Side-chain swaps in a nanobody against a MarR family regulator

The target is the MarR family transcriptional regulator / acetyltransferase (GNAT) from Sandaracinus amylolyticus, possibly one domain of it.

Target sequence: MTTSTTTVPTGERDALRLRASLQRVVRLSGALEPDRTACGLDLSPSHAHALMLLASAPERSLAPRDLAGALGLDKSSATRLVQRMTDAGHLEAARDAENARFVRLALTAKGARAARTVERASLERHARLVAAIPRRERARVLGAIEILAEAMAAVPPGGEG

Starting nanobody binder, numbered sequentially along the chain: DVQLVESGGGLVQAGGSLGLSCAASGTISSLYLMGWYRQAPGKQREMVATSTGSGNTTYADSAKGRFTISRDNAKNTVYLQMNSLKPEDTAVYYCNYLELYGLERIGDYWGQGTQVTVSS

The two are predicted to dock like this:
Amino acid sequence: MTTSTTTVPTGERDALRLRASLQRVVRLSGALEPDRTACGLDLSPSHAHALMLLASAPERSLAPRDLAGALGLDKSSATRLVQRMTDAGHLEAARDAENARFVRLALTAKGARAARTVERASLERHARLVAAIPRRERARVLGAIEILAEAMAAVPPGGEG
Amino acid sequence: DVQLVESGGGLVQAGGSLGLSCAASGTISSLYLMGWYRQAPGKQREMVATSTGSGNTTYADSAKGRFTISRDNAKNTVYLQMNSLKPEDTAVYYCNYLELYGLERIGDYWGQGTQVTVSS
């Protein structure tokens, strides 16, 4: 192949616009996190997140390492979270159905009920956000977010400064 | 440490019933799992039934419909009621207590085992 003459477009205007828009969305996104006050439960954000994660998992359970990894918590933070969830009656130990040498962390019936409350509050908040988008723009906004998410997944995480 | 006291076991005719009991004592964790395992001669130890602290149960296929695990949380005791026993149920039955703290298994305790023999 002969020498490449391709130059990377600066795209600086689009890049600056994207960065500014994402930064604003991130700043505003606190209204989308599970709100323990709105759902009537006194739960930390990590506790509410763990409930929803476990509720969507097979058998409402995960191996301990998988739970910590999915939450992005270090070992000490995950340990404290598991203890708080256990003390609240939301979590218990169970054997893995296919390999009895392994243990999983599973929602109790009380934990599953709490997870449904958190999920309902989360869905209500997102429904209010959708309602705040002009009706004729909703499909476009949702489609654009999906396209952006796919683009972000395709770009390897770089050494950002 | 946790100590396990098993009771029950013995000889029973095919079609009969037998109840096993296992009480845990000592320093009891808030996050633990108890259950019953068995080992027949020449075979690997296998899970029979487990019970979570909230009473949810898991059974091996060979036990479903015939065996029932239950627990008394006030006594930290699990029971295994075995009905419609078959000669292939003959094994040493072991109580297990598995203890966790956070993400870590910190104790894995086994009873001495009790022989169950089902005669034809």

All structures and binding outcomes here are computed predictions, not measurements.

Problem: Is predicted binding preserved, improved or reduced following Y101→W in the binder's CDR3?

Solution: Reduced, compared with the parent, meaning the best design so far. Y101 lies against T79 and Q83 on a target helix. With tryptophan the binder cannot be placed reliably, perhaps because the double ring is too bulky there. Y101 stays.

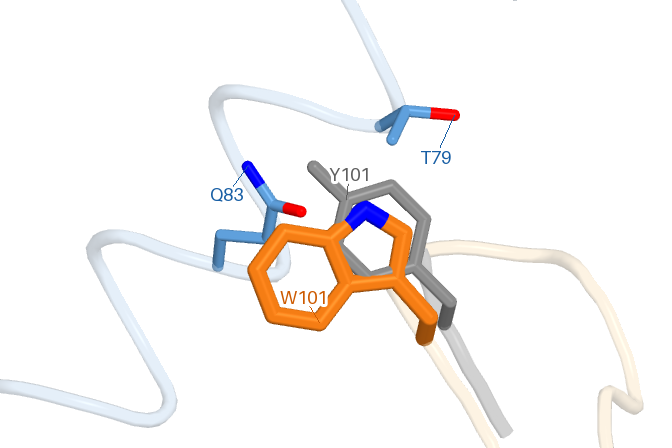
Y101→W near target T79 and Q83, with the old side chain gray, the new one orange and target residues blue. In every panel, a dashed line is a polar contact in that particular model; only those that persist from model to model count as bonds in the text.

Problem: Would the binder be expected to bind better or worse after L100→F in CDR3?

Solution: Worse. L100 touches V103 on a target strand, while the phenylalanine variant has no dependable pose. Both side chains are hydrophobic, so the rigid ring's shape may be the difficulty. The swap is dropped.

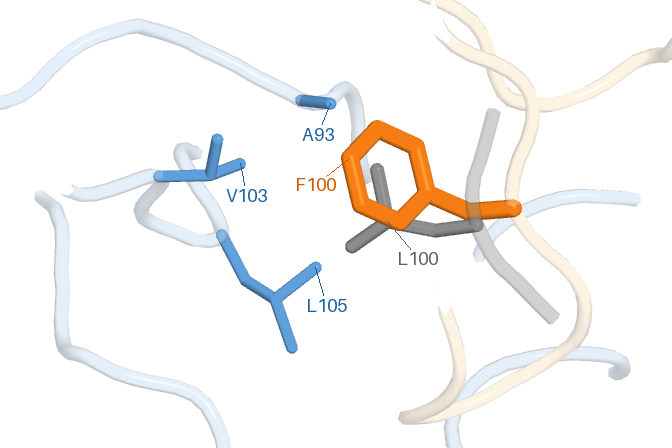
L100→F with target A93, V103 and L105.

Problem: Would L100→Q disrupt predicted binding?

Solution: Yes, it is disrupted, and the binder's placement is again uncertain. A polar amide is plausibly a poor substitute for leucine against the nonpolar target V103. The parent keeps L100.

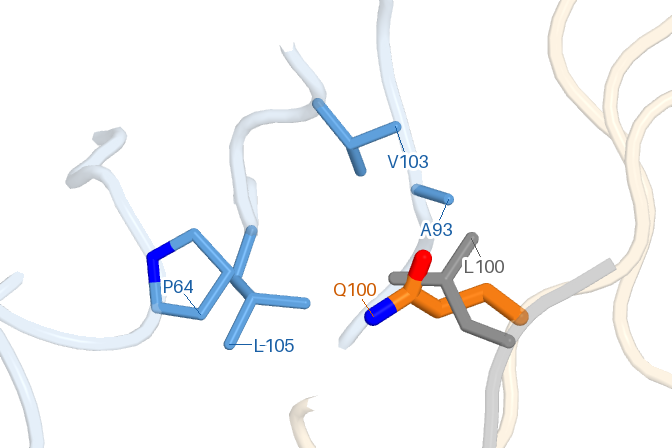
L100→Q with target P64, A93, V103 and L105.

Problem: Assume G53→R is introduced in CDR2. Is binding predicted to drop?

Solution: No, it is predicted to rise. Glycine only grazes target E92, and arginine only grazes E92 and T86. No salt bridge appears, so the contacts leave the gain unexplained, though replacing a flexible glycine might steady the loop. This variant becomes the parent.

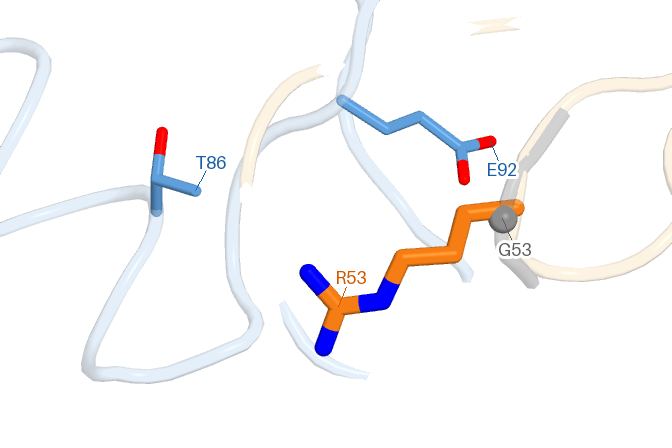
G53→R with target T86 and E92.

Problem: Is modelled binding worse or better with L33→I in CDR1?

Solution: Better. Leucine rests on the target strand at A93, A94 and R95. Isoleucine keeps these contacts and also reaches target V103, suggesting that branching nearer the backbone fits this surface more closely. I33 is carried forward.

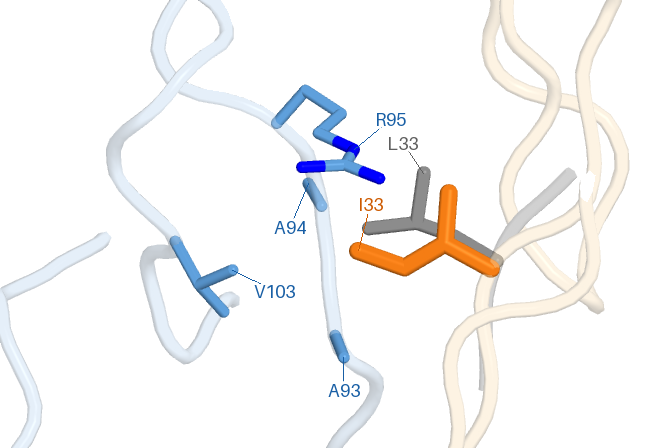
L33→I with target A93, A94, R95 and V103.

Problem: What does I33→Y + R105→D do to the predicted strength of the complex?

Solution: Nothing notable. Y33 holds the same strand but loses target V103. In CDR3, D105 removes a positive charge close to target R95, but gives up arginine's hydrogen bond to the backbone of target R101 and finds no stable partner.

Elsewhere, binder S30 gains a hydrogen bond to target Q83, and binder L98 and L100 pick up target V103 and P64, respectively. Binder M47 leaves target A100, and binder T50 and N96 lose their hold on R95. The gains and losses may cancel, and the parent is unchanged.

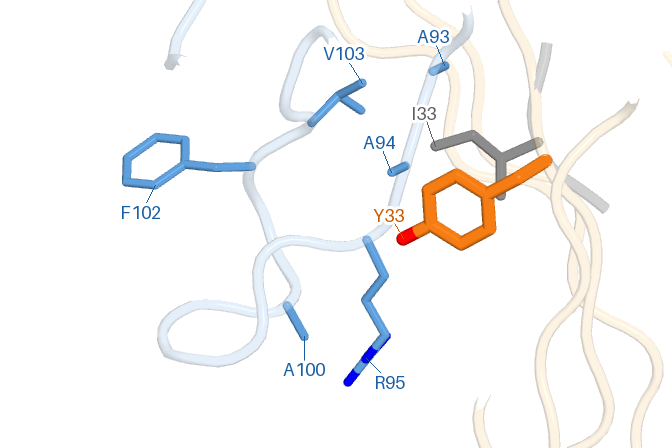
I33→Y with target A93, A94, R95, A100, F102 and V103.

Problem: Is predicted binding preserved, improved or reduced following L98→F in CDR3?

Solution: Greatly reduced. In the current parent, L98 leans on target R95, which several binder side chains surround. The variant yields no trustworthy pose, possibly because a ring overcrowds that cluster. L98 stays.

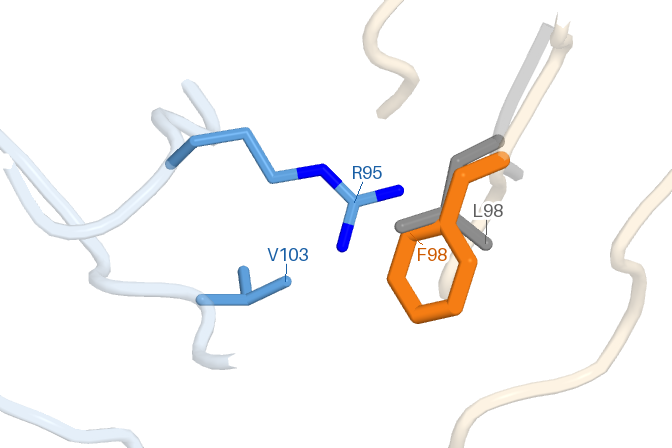
L98→F with target R95 and V103.

Problem: Would the binder be expected to bind better or worse after S54→K + L100→I?

Solution: Much worse, with no reliable placement. S54 in CDR2 hydrogen-bonds to target E92 through both backbone and side-chain contacts, and L100 touches target V103. Lysine may be too long to reproduce serine's bonding, or isoleucine may fit badly. The two effects cannot be separated, and neither swap is kept.

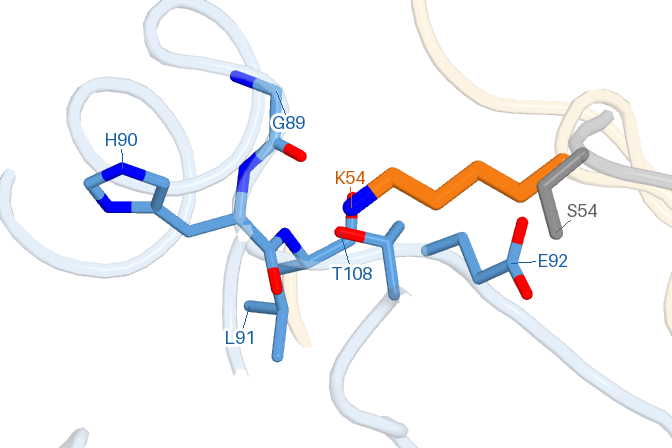
S54→K, laid onto the parent's pose, with target G89, H90, L91, E92 and T108.

Problem: Would N96→Y in CDR3 disrupt predicted binding?

Solution: Yes, severely. The compact amide of N96 hydrogen-bonds to target R95, whereas the tyrosine variant has no convincing pose. Tyrosine can also accept a hydrogen bond, but its hydroxyl probably sits too far out to replace this one. N96 remains.

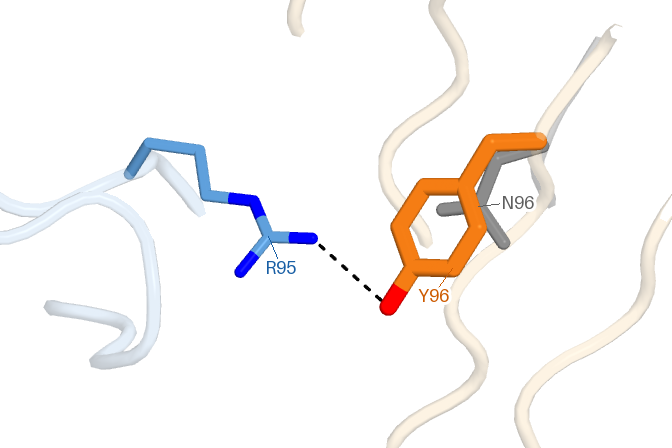
N96→Y with target R95.

Problem: Assume Y101→L is introduced. Is binding predicted to drop?

Solution: Yes, it is predicted to drop. Tyrosine covers target T79 and Q83, but leucine merely brushes Q83, and neighbouring binder G102 loses its backbone hydrogen bond to that residue. Taken with the tryptophan result, this suggests that a single ring is well sized for this helix face. Y101 is retained.

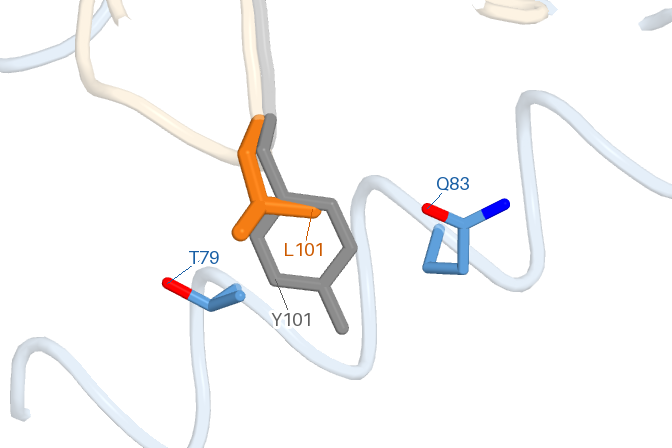
Y101→L with target T79 and Q83.

Problem: Is modelled binding worse or better with L103→F in CDR3?

Solution: Far worse. Binder L103 nestles against P64 and A78 in the target's helical region. Phenylalanine leaves the pose unresolved, which hints that this nonpolar spot cannot take a broad ring. The swap is discarded.

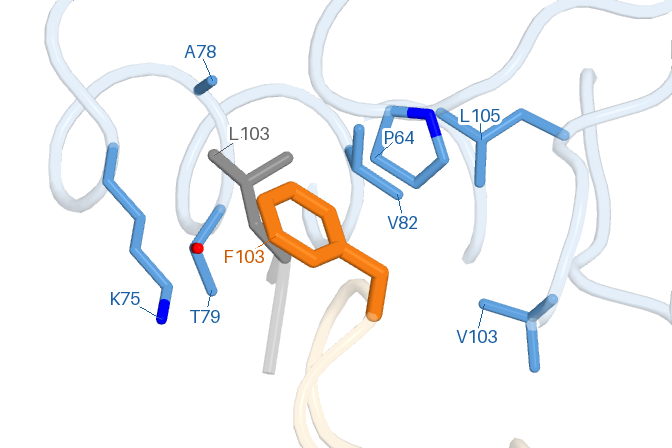
L103→F with target P64, K75, A78, T79, V82, V103 and L105.

Problem: What does R53→Q + L103→K do to the predicted strength of the complex?

Solution: It weakens it sharply, and no dependable pose emerges. Binder R53 has only a glancing contact with target E92 to lose, while binder L103 packs against target P64 and A78. A charge on that nonpolar patch is the likelier cause, though this variant does not isolate it. The parent stands.

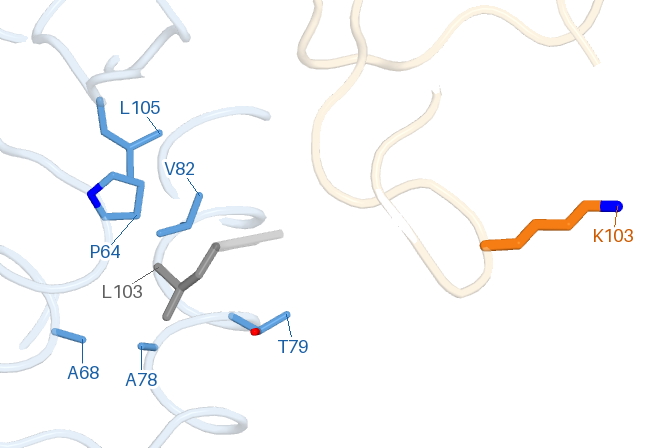
L103→K, laid onto the parent's pose, with target P64, A68, A78, T79, V82 and L105.

Problem: Is predicted binding preserved, improved or reduced following T58→I + L103→I?

Solution: Improved. In CDR2, T58 only skims target R95 and A97, whereas I58 packs against both. Binder I103 keeps target P64 and A78 and adds K75. Arginine and lysine have hydrocarbon stems that isoleucine can lie along, so either swap could contribute. Both enter the parent.

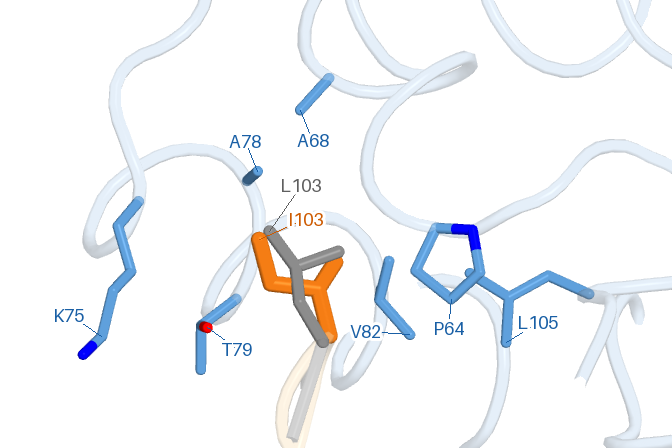
L103→I with target P64, A68, K75, A78, T79, V82 and L105.

Problem: Would the binder be expected to bind better or worse after I103→A?

Solution: Much worse. Alanine still touches target P64 but no longer reaches K75 or A78. Binder L98 also comes away from target R95, and binder L100 from target V103. A medium-sized aliphatic side chain here seems to seat the surrounding loop, so I103 stays.

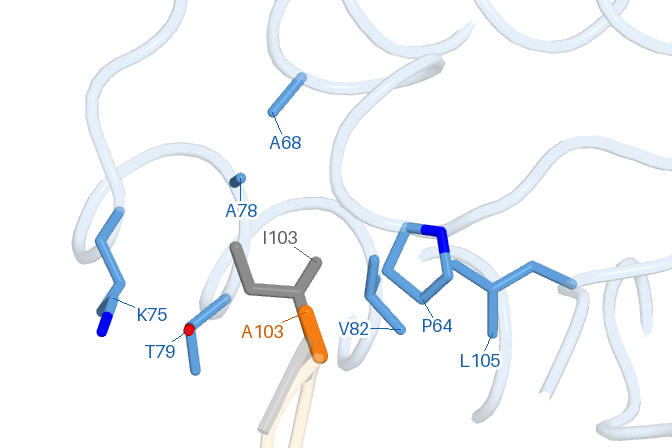
I103→A with target P64, A68, K75, A78, T79, V82 and L105.

Problem: Would S30→K + T57→A disrupt predicted binding?

Solution: No, it enhances it. In CDR1, S30 makes only light contact with target Q83, T86 and D87, while the longer, positive K30 forms a salt bridge with D87. Position 57 in CDR2 has no lasting target contact before or after. The salt bridge is the natural explanation, although lysine is not tested alone. Both swaps are carried forward.

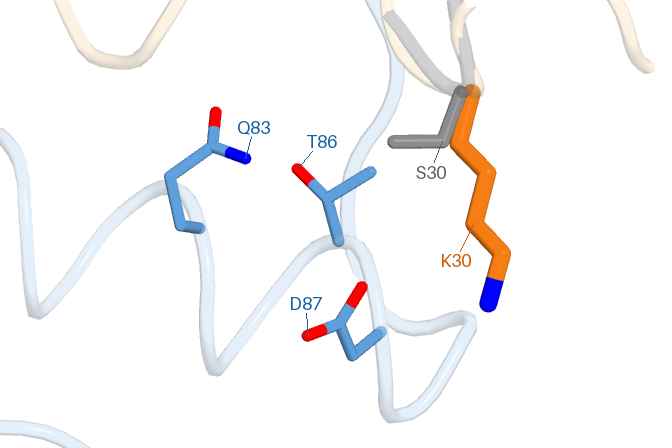
S30→K with target Q83, T86 and D87.

Problem: Assume L31→Y is introduced in CDR1. Is binding predicted to drop?

Solution: Yes, a drop is predicted. L31 spans target T86 on the helix and E92 and A93 on the strand. Tyrosine keeps T86 and hydrogen-bonds to D87, but leaves the strand.

Binder I103 gains target T79 and V82, yet binder I33 loses target V103, I58 loses R95, and S54 loses its backbone bond to E92. The binder appears to shift toward the helix at the strand's expense. L31 is kept.

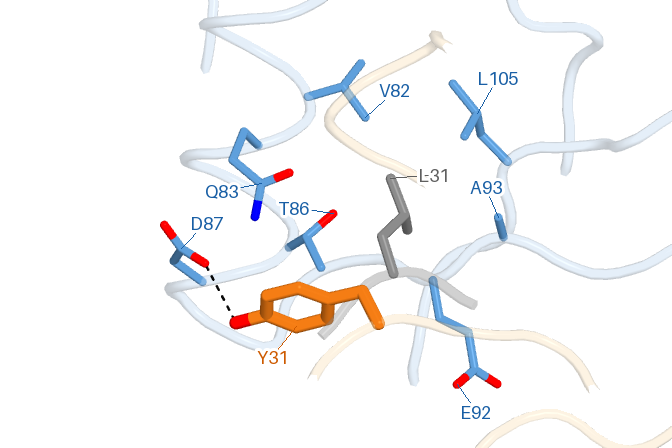
L31→Y with target V82, Q83, T86, D87, E92, A93 and L105.

Problem: Is modelled binding worse or better with T52→I + N96→E?

Solution: Worse. In CDR2, I52 still rests on target E92 and A94 but lacks the hydroxyl with which threonine bonds to E92. Binder E96 turns the hydrogen bond with target R95 into a salt bridge, while binder Y37 loses its hydrogen bond to R95 and L98 loses its packing there. The new charge pair apparently does not repay these losses, though neither swap can be blamed alone. Both are dropped.

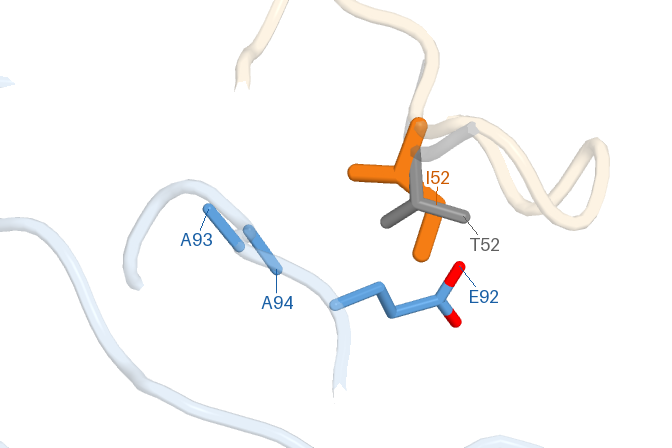
T52→I with target E92, A93 and A94.

Problem: What does Y32→H + R53→Q do to the predicted strength of the complex?

Solution: Nothing notable. Binder position 32 only brushes target A93 with either ring, and Q53 replaces arginine's faint touch on target E92 with a backbone hydrogen bond. Position 53 thus seems not to need a positive charge, which also points toward lysine as the trouble in R53→Q + L103→K. The parent is retained.

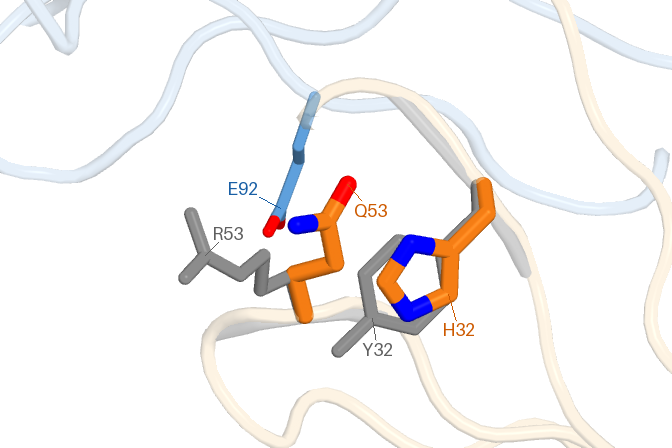
Y32→H + R53→Q with target E92.

The best design overall carries S30→K + L33→I + G53→R + T57→A + T58→I + L103→I. It is predicted to bind far better than the starting nanobody, and its interface is modelled with confidence.

Final sequence: DVQLVESGGGLVQAGGSLGLSCAASGTISKLYIMGWYRQAPGKQREMVATSTRSGNAIYADSAKGRFTISRDNAKNTVYLQMNSLKPEDTAVYYCNYLELYGIERIGDYWGQGTQVTVSS

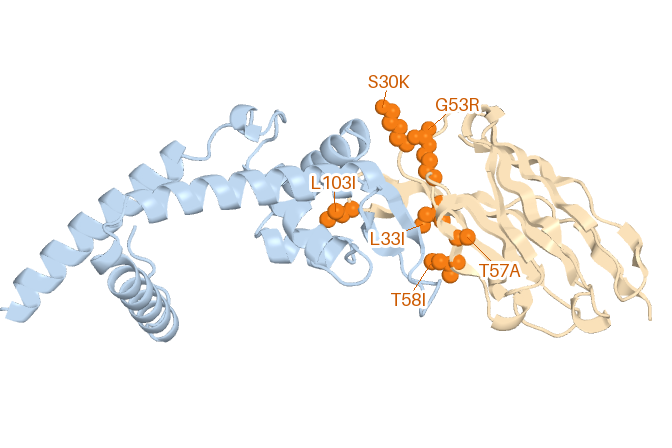
The final complex, with the target pale blue, the binder pale orange and the side chains that differ from the start as orange spheres.

The predictions favor a binder that holds the target's E92 to R95 strand and its helical surface together. Along the strand, they favor aliphatic side chains at binder positions 31, 33, 58 and 98, with small hydroxyl-bearing T52 and S54 bonding to target E92. Target R95 is a hub, hydrogen-bonded by binder Y37 and N96 and flanked by I33, T50, I58 and L98. Leucine remains the preferred residue at binder position 100, although it is not among the final design's firm contacts.

On the helical side, the predictions favor binder Y101 against target T79 and Q83, with the G102 backbone bonding to Q83. Binder position 103 suits isoleucine or leucine against target P64 and A78. Opposite charges pair binder K30 with target D87 and binder E104 with target K75.

The predictions disfavor aromatic rings at binder positions 31, 96, 98, 100 and 103, tryptophan or leucine at 101, glutamine at 100, and alanine or probably lysine at 103. They also argue against gaining a new polar contact at the cost of the existing network around target E92 and R95.